# Mutating an antibody Fv against a plant U-box protein

The target was a U-box domain-containing protein from the flowering plant group Pentapetalae, possibly just one domain of it. The binding site consisted mostly of loops, with adjoining stretches of helix, and mixed nonpolar and polar side chains.

Target sequence: MDDIEVPTYFICPISLQIMKDPVTAATGITYDRESIEHWLLTCKNTTCPVTQQPLPPDSDLTPNHTLRRLIQAWCIDNASLGVDRIPIDPETFPRQIPFL

Starting Fv: VH: EVQLQESGPSLVKPSQTLSLTCSVTGDSITGIAWSWIRKFPGNKLEYMGYINSSGDTYYHPSLKSRISITRDTSKNQHYLQLSSVTTEDTATYYCANGIMVYWGEGTLVTVSA VL: DIVLTQSPATLSVTPGDSVSLSCRASQSVDDFLHWYQQKSHESPRLLIKYTDFLMSGIPSRFSGSGSGTDFTLSINSVETEDFGMYFCQQTASRRWTFGGGTKLEIK

In silico complex, binder last:
């Protein structure tokens, strides 16, 4: 699984996971919604994680529909490779990725 | 403000396991990825690996057989283990958040008989 | 691995000079090229993310440019606190790598 080359464009800078719901902050940086909301609202941070520029916790997060579709298409094309390693019970059934 | 602090032994003997702790304050480590980096004598930086927000790890292939990165979210800590060390593993070790915006102070680990 | 070659290895300047530091990648890294500063006895400090995004709190005399394989960090009117090591880093592949560094020192 760790040998899959996931496009860097699809990876959330906070979580280092493939984004499920990409949203763009006022600073122009795109995050997974769950991750940036956790950063701003739960952790009470006031800055963009990547740029450290001010990012108020109530600032708009704009869905990036095109990126979401690209990620979805990529995941479908790579489903047989275990693209999103299922975080259910990883110790019991790890998979070997064919193009390793 | 997020702060990171490395801790562990400063001297390790060859063939032993180097074990370091990164303690994080000012924020929870839940939901955030974490990285380890080292700097060798002579100012060469090497990225070692990360643990992502779901607990999955990535390791640089040159270290893959010897490295383990783990975390304990209840203690707000993440850990580095490097087994079978040699004098070539002598370096300053840093923890950082996943994209290396926030860095710890670094800890020098010397591997010497 | 993607090799990042920084030049020059050492750059000796007088405060007030303007300088450019080069980072060249062995293959395209798009804009996933980042710049760090490390002063003596300090941790690395991220200056510029994604080629040209200046980090908050970094003086405006720092700027980045380039794309693909050829990148430049520019410092307009070097100040005494700017002396130290400068590293580029790529994240275009999961095998993240750093350049060998450029030492900026007082002439």
């Amino acid at each position: 699984m760790d040998d899959i080359e996931v496009p860097t464009y699809f990876i959330c800078p906070i979580s280092l996971q493939i984004m499920k719901d990409p949203v763009t902050a006022a600073t122009g940086i795109t995050y997974d919604r769950e991750s940036i909301e956790h950063w701003l609202l739960t952790c009470k941070n006031t800055t963009c994680p990547v740029t450290q520029q001010p990012l108020p916790p109530d600032s708009d997060l704009t869905p990036n529909h095109t990126l979401r579709r690209l990620i979805q298409a990529w995941c479908i094309d790579n489903a047989s490779l275990g693209v999103d390693r299922i975080p259910i019970d990883p110790e019991t059934f790890p998979r070997q990725i064919p193009f390793l | 403000e997020v702060q990171l602090q490395e801790s562990g032994p400063s001297l390790v003997k060859p063939s032993q396991t180097l074990s370091l702790t990164c303690s994080v304050t000012g924020d929870s480590i839940t939901g955030i990825a974490w990285s380890w980096i080292r700097k060798f004598p002579g100012n060469k930086l090497e990225y070692m690996g990360y643990i992502n927000s779901s607990g999955d790890t990535y390791y640089h292939p040159s270290l893959k057989s010897r490295i383990s990165i783990t975390r304990d979210t209840s203690k707000n800590q993440h850990y580095l283990q490097l087994s079978s060390v040699t004098t070539e593993d002598t370096a300053t070790y840093y923890c950082a958040n996943g994209i290396m915006v926030y860095w710890g102070e670094g800890t020098l680990v010397t591997v010497s008989a | 691995d993607i090799v990042l070659t920084q030049s020059p290895a050492t750059l000796s300047v007088t405060p007030g000079d303007s300088v450019s530091l080069s980072c060249r990648a062995s293959q395209s890294v798009d804009d996933f090229l980042h710049w760090y500063q490390q002063k003596s006895h300090e941790s690395p400090r991220l200056l510029i993310k994604y080629t040209d995004f200046l980090m908050s709190g970094i003086p405006s005399r720092f700027s980045g440019s380039g794309s693909g394989t050829d990148f430049t960090l520019s410092i307009n009117s070097v100040e005494t606190e700017d002396f130290g090591m400068y590293f580029c880093q790529q994240t275009a592949s999961r095998r993240w790598t750093f350049g060998g560094g450029t030492k900026l020192e007082i002439k």

HC and LC mark the binder's heavy and light chains, each numbered sequentially rather than by an antibody scheme. All structures and binding effects were predicted computationally, and none was measured.

## Variant 1: HC I32L, HC A33Y and LC K49M

The starting Fv served as the current lead. HC Ile32 touched target Trp39, and LC Lys49 touched target Val50. HC Ala33 lay against target Ser15 and Leu16, hydrogen bonding backbone to backbone with Ile14.

Predicted binding was greatly reduced, and no reliable complex emerged. Tyrosine may have been too large for alanine's place, though its effect was not isolated.

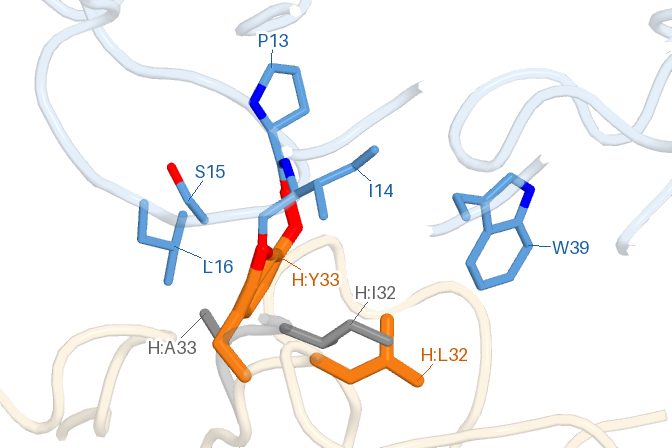
HC A33Y and I32L are shown with old side chains in gray, new ones in orange, and target residues including Ile14, Leu16 and Trp39 in blue. Only one of the repeated predictions is pictured each time, with dashes for its possible hydrogen bonds; a bond that most other predictions lack is treated as absent in the text.

## Variant 2: HC A33G

This mutation removed the methyl group of HC Ala33, beside target Ser15 and Leu16. It reduced predicted binding. Glycine kept the backbone bond to target Ile14 but lost both packing contacts, suggesting that the methyl filled useful space.

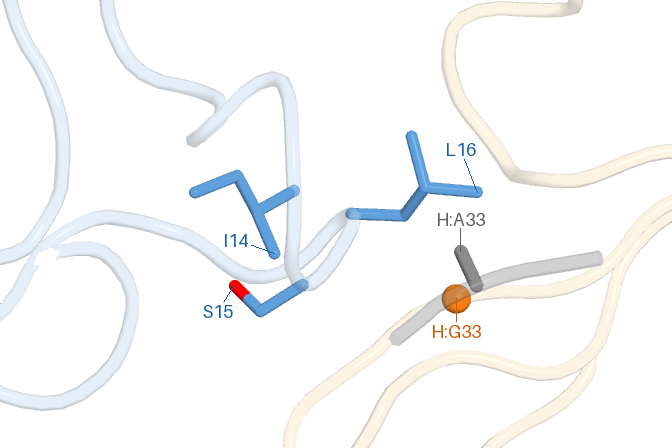
HC A33G is shown with target Ile14, Ser15 and Leu16.

## Variant 3: HC G98F, LC D30F and LC R94S

HC Gly98 grazed target Leu16, LC Asp30 hydrogen bonded to target Tyr9, and LC Arg94 bonded to the backbone of target Ile4. Replacing them sharply reduced predicted binding and left the Fv's placement uncertain. Crowding at HC 98 or lost hydrogen bonds could have been responsible.

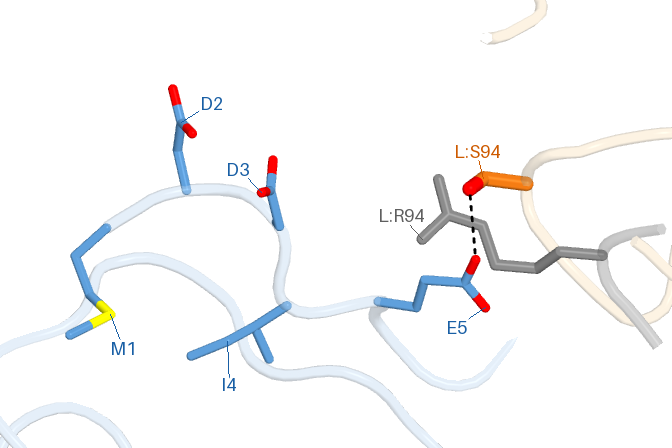
LC R94S appears beside target Met1 through Glu5.

## Variant 4: HC Y102P, LC F32Q and LC L54Q

LC Phe32 rested against target Thr8 and Tyr9. HC Tyr102 only brushed target Trp39, Thr47 and Gln52, as LC Leu54 did target Gln53.

Predicted binding was reduced. LC Gln32 scarcely reached its partners, the other new residues made no lasting contact, and LC Ala92 lost its bond to target Thr8. Losing aromatic packing plausibly contributed.

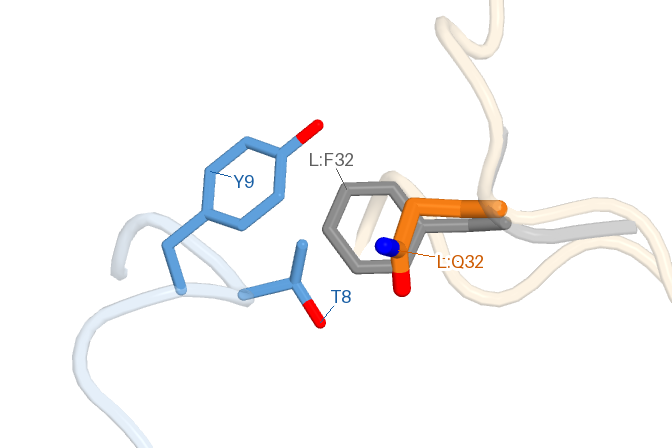
LC F32Q is shown with target Thr8 and Tyr9.

## Variant 5: HC I99K, HC Y102W and LC F32S

HC Ile99 sat against target Pro13 and Val50, HC Tyr102 skimmed the surface, and LC Phe32 covered target Thr8 and Tyr9. A large reduction in predicted binding followed, with no dependable structure. Placing a charge against a nonpolar patch may have been costly, as may either aromatic change.

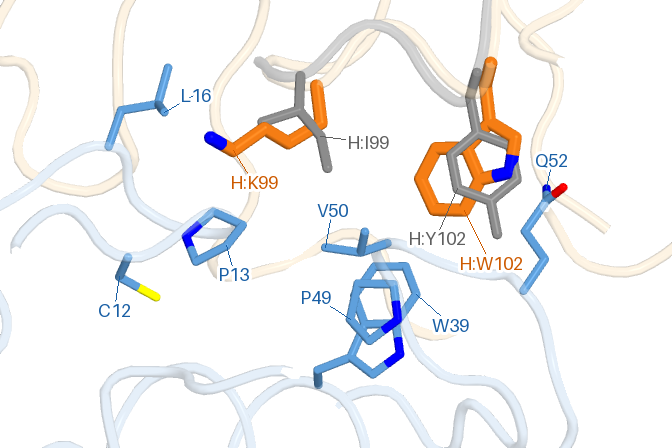
HC I99K and Y102W are overlaid on the earlier design's pose near target Pro13, Trp39 and Val50.

## Variant 6: LC F53M

LC Phe53, in CDR-L2, made only glancing contact with target Ile29. Methionine improved predicted binding, and this variant became the current lead. LC Met53 settled against target Ile29, while HC Lys64 lost a salt bridge to target Asp2. Removing the rigid ring may have mattered more than the new contact.

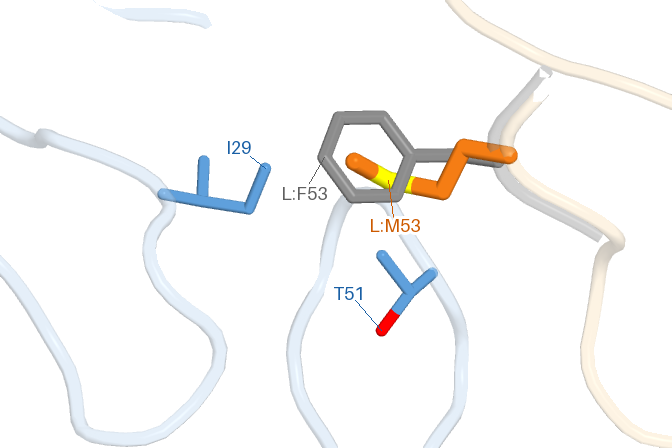
LC F53M is shown with target Ile29 and Thr51.

## Variant 7: HC I32F, HC A33G and LC M55L

HC Ile32 contacted target Trp39, HC Ala33 met target Ile14 through Leu16, and LC Met55 spanned target Val50 through Gln52.

Predicted binding improved, and all three mutations were carried forward. HC Phe32 reached target Ile14, His38, Trp39 and Cys43. HC Gly33 retained only its backbone bond, and LC Leu55 kept target Thr51 and Gln52. Because A33G alone had been unfavorable, its companions apparently compensated, perhaps through the ring's broader packing.

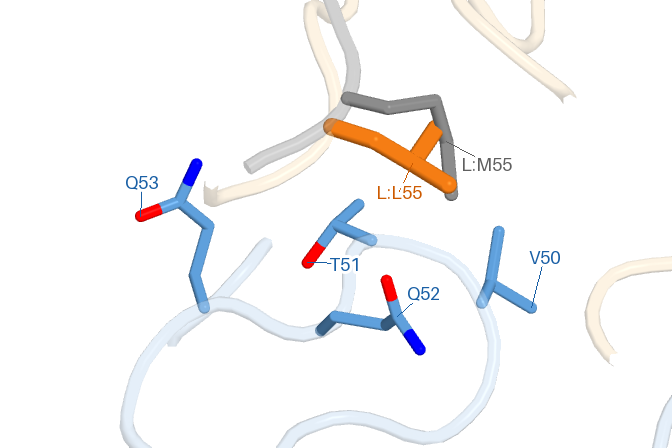
LC M55L appears beside target Val50 through Gln53.

## Variant 8: HC D56I, HC V101Q and LC M53I

HC Asp56 had no stable partner, HC Val101 touched target Gln52, and LC Met53 now touched target Ile29 and Thr51. Together the mutations reduced predicted binding.

HC Ile56 grazed target Leu100, HC Gln101 kept target Gln52, and LC Ile53 kept only target Thr51. The cost may have been indirect, since HC Lys64 lost a salt bridge to target Asp3 and LC Leu54 a backbone bond to target Gln53.

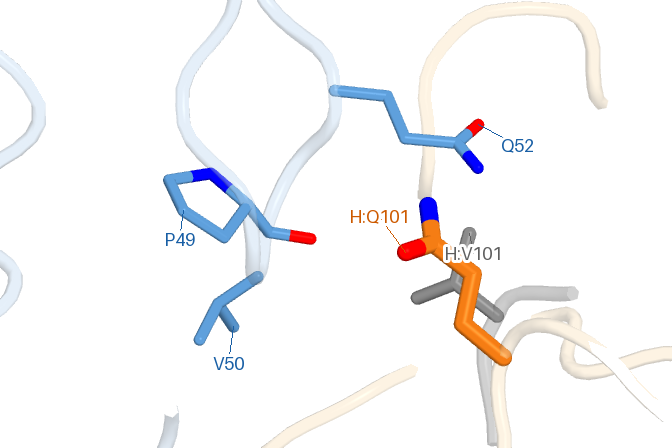
HC V101Q is shown with target Pro49, Val50 and Gln52.

## Variant 9: HC D27S, HC T30R and LC D30M

HC Asp27 touched target Cys43, HC Thr30 made a backbone bond to target His38, and LC Asp30 bonded to target Tyr9. Predicted binding was essentially unchanged, so the current lead stayed. HC Ser27 lost contact, HC Arg30 kept the backbone bond, and LC Met30 leaned on target Tyr9, perhaps replacing a hydrogen bond with comparable packing.

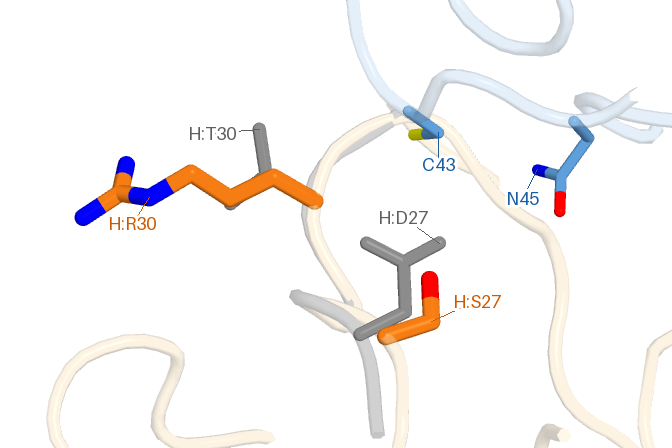
HC T30R and D27S appear with target Cys43 and Asn45.

## Variant 10: HC I99V

HC Ile99 by now contacted target Pro13, Pro49 and Val50. Shortening it left predicted binding about the same, and the variant was not kept. Valine still reached both prolines, suggesting that its contact with target Val50 was dispensable.

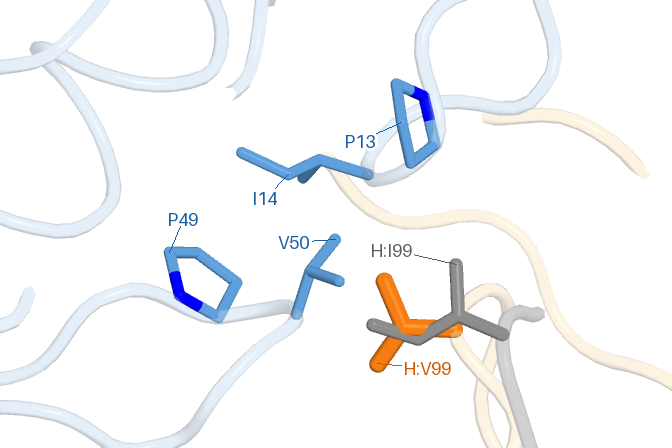
HC I99V is shown with target Pro13, Pro49 and Val50.

## Variant 11: HC I99V, HC M100L and LC T91D

HC Ile99 occupied that same patch, HC Met100 had no regular target contact, and LC Thr91 made a backbone bond to target Thr8. This combination improved predicted binding and became the current lead.

HC Val99 touched only target Pro13, HC Leu100 stayed off the target, and LC Asp91 kept the bond. Nearby, HC Val101 gained packing with target Val50, and HC Tyr102 with target Gln52. Since I99V alone had been neutral, the gain probably required another of the mutations, possibly through a shift in CDR-H3.

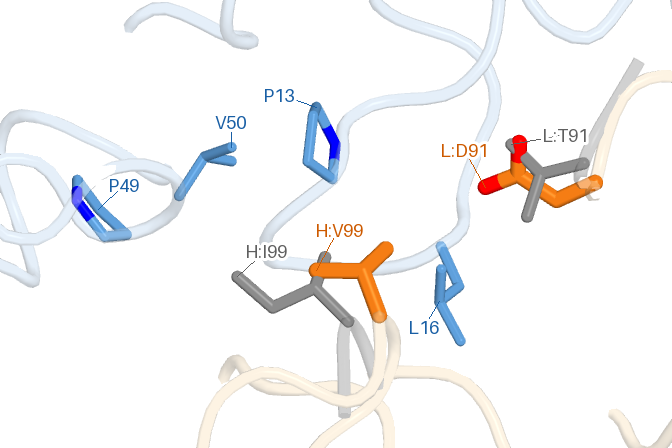
HC I99V and LC T91D appear with target Pro13, Leu16, Pro49 and Val50.

## Variant 12: HC D56Q, LC M53T and LC R94K

HC Asp56 lacked a partner, LC Met53 touched target Ile29, and LC Arg94 hydrogen bonded with target Ile4 and Glu5. With predicted binding roughly unchanged, the current lead stood. HC Gln56 remained free, and LC Thr53 merely brushed target Thr51. LC Lys94 preserved arginine's bonds and added one to the backbone of target Asp2, so either long, basic side chain seemed suitable.

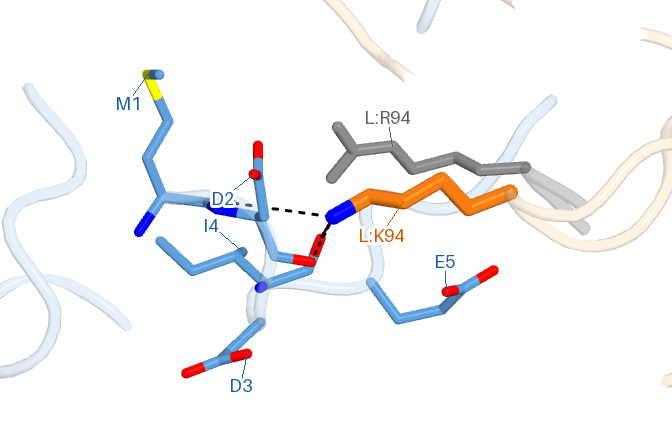
LC R94K is shown with target Met1 through Glu5.

## Variant 13: LC L55T

LC Leu55 lay against target Thr51 and Gln52. Threonine made no appreciable difference to predicted binding and was not adopted. It retained only the Gln52 contact, which apparently sufficed.

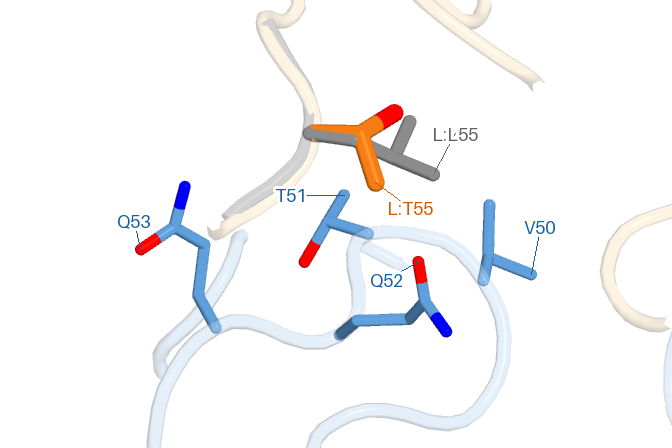
LC L55T appears beside target Val50 through Gln53.

## Variant 14: HC S54R, LC K49L and LC L54T

HC Ser54 hydrogen bonded to target Gln17, LC Lys49 touched target Val50, and LC Leu54 made a backbone bond to target Gln53.

Predicted binding was greatly reduced, although HC Arg54 packed against target Gln17 and formed a salt bridge with Asp84, and LC Leu49 kept its contact. Both hydrogen bonds disappeared, as did that between LC Asp30 and target Tyr9. These losses may have outweighed the new charge pair.

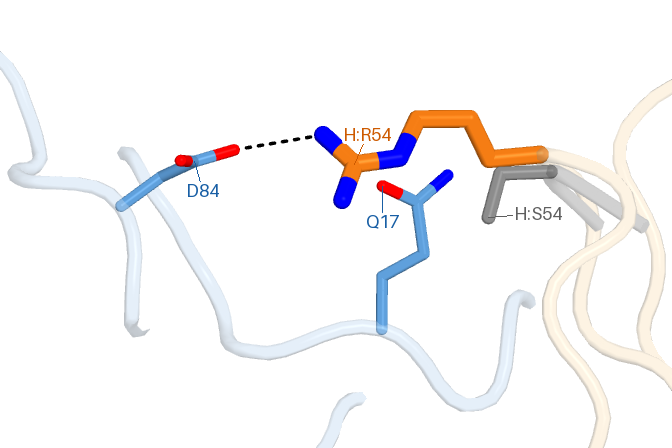
HC S54R is shown with target Gln17 and Asp84.

## Variant 15: LC M53V

LC Met53 rested on target Ile29. With valine, predicted binding was effectively unchanged, and the current lead remained. LC Val53 only grazed target Thr51, while HC Val2 gained contact with target Trp39. This suggested that F53M had helped mainly by removing phenylalanine.

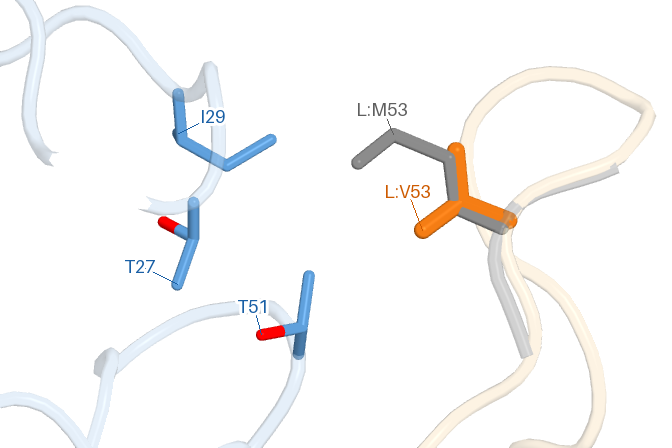
LC M53V appears with target Thr27, Ile29 and Thr51.

## Variant 16: HC D27H, HC S53Q and HC S54N

HC Asp27 touched target Cys43 and bonded to Asn45. Both HC serines bonded to target Gln17, and HC Ser53 also paired backbones with target Ser15.

Predicted binding held about level, and the mutations were not kept. HC His27 lay against target Trp39 and Cys43, HC Gln53 kept the backbone pairing, and HC Asn54 bonded to target Gln17. Preserving these polar links probably explained the tolerance.

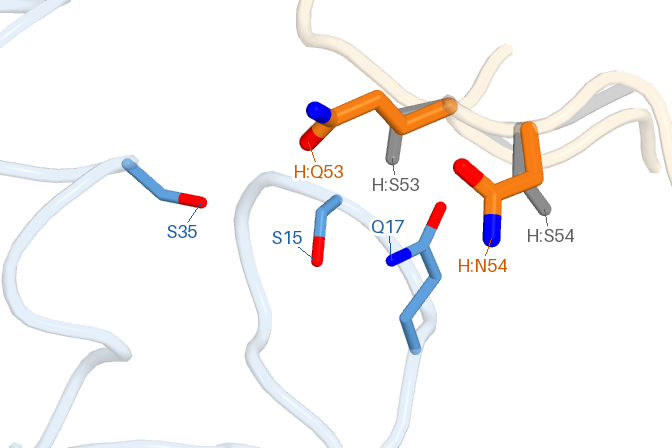
HC S53Q and S54N are shown with target Ser15, Gln17 and Ser35.

## Variant 17: HC D27K, HC D56L and HC G98D

HC Asp27 engaged target Cys43 and Asn45, HC Asp56 was unpartnered, and HC Gly98 just reached target Leu16. The mutations severely reduced predicted binding, leaving no trustworthy complex to inspect. Both variants replacing HC Gly98 fared badly, hinting at a need for its small size or flexibility, but neither isolated it.

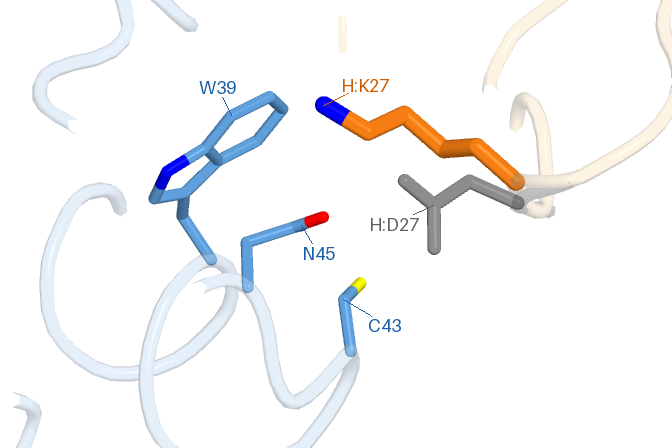
HC D27K is overlaid on the earlier design's pose near target Trp39, Cys43 and Asn45.

## The final design

Variant 11 was the best overall, with predicted binding greatly improved over the start. It carried HC I32F, A33G, I99V and M100L, with LC F53M, M55L and T91D.

Final Fv: VH: EVQLQESGPSLVKPSQTLSLTCSVTGDSITGFGWSWIRKFPGNKLEYMGYINSSGDTYYHPSLKSRISITRDTSKNQHYLQLSSVTTEDTATYYCANGVLVYWGEGTLVTVSA VL: DIVLTQSPATLSVTPGDSVSLSCRASQSVDDFLHWYQQKSHESPRLLIKYTDMLLSGIPSRFSGSGSGTDFTLSINSVETEDFGMYFCQQDASRRWTFGGGTKLEIK

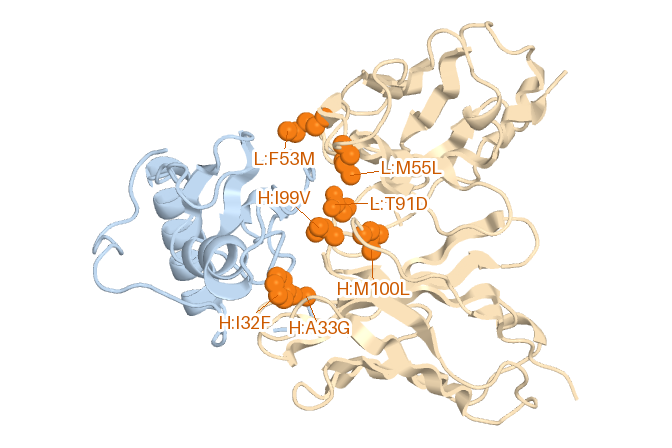
The final complex shows the target in pale blue and the binder in pale orange, with side chains changed from the start as orange spheres.

## What this target wants

The predictions favored backbone pairing of HC 33 and 53 with target Ile14 and Ser15, supported by a small polar residue at HC 54 for target Gln17. Nonpolar packing accompanied these bonds: HC Phe32 met the patch around target Trp39, valine or isoleucine at HC 99 met target Pro13, and LC Phe32 met target Thr8 and Tyr9. HC Phe32 and Gly33 were favored only as part of a combination.

Elsewhere, the models preferred a nonaromatic residue at LC 53. They accepted leucine or threonine at LC 55, against target Gln52, and arginine or lysine at LC 94, along the target's N-terminal backbone.

Less certainly, because the mutations came in groups, the predictions argued against bulk at HC 33, replacing HC Gly98, a charge at HC 99, removing the LC Phe32 ring, and trading established hydrogen bonds for a new salt bridge.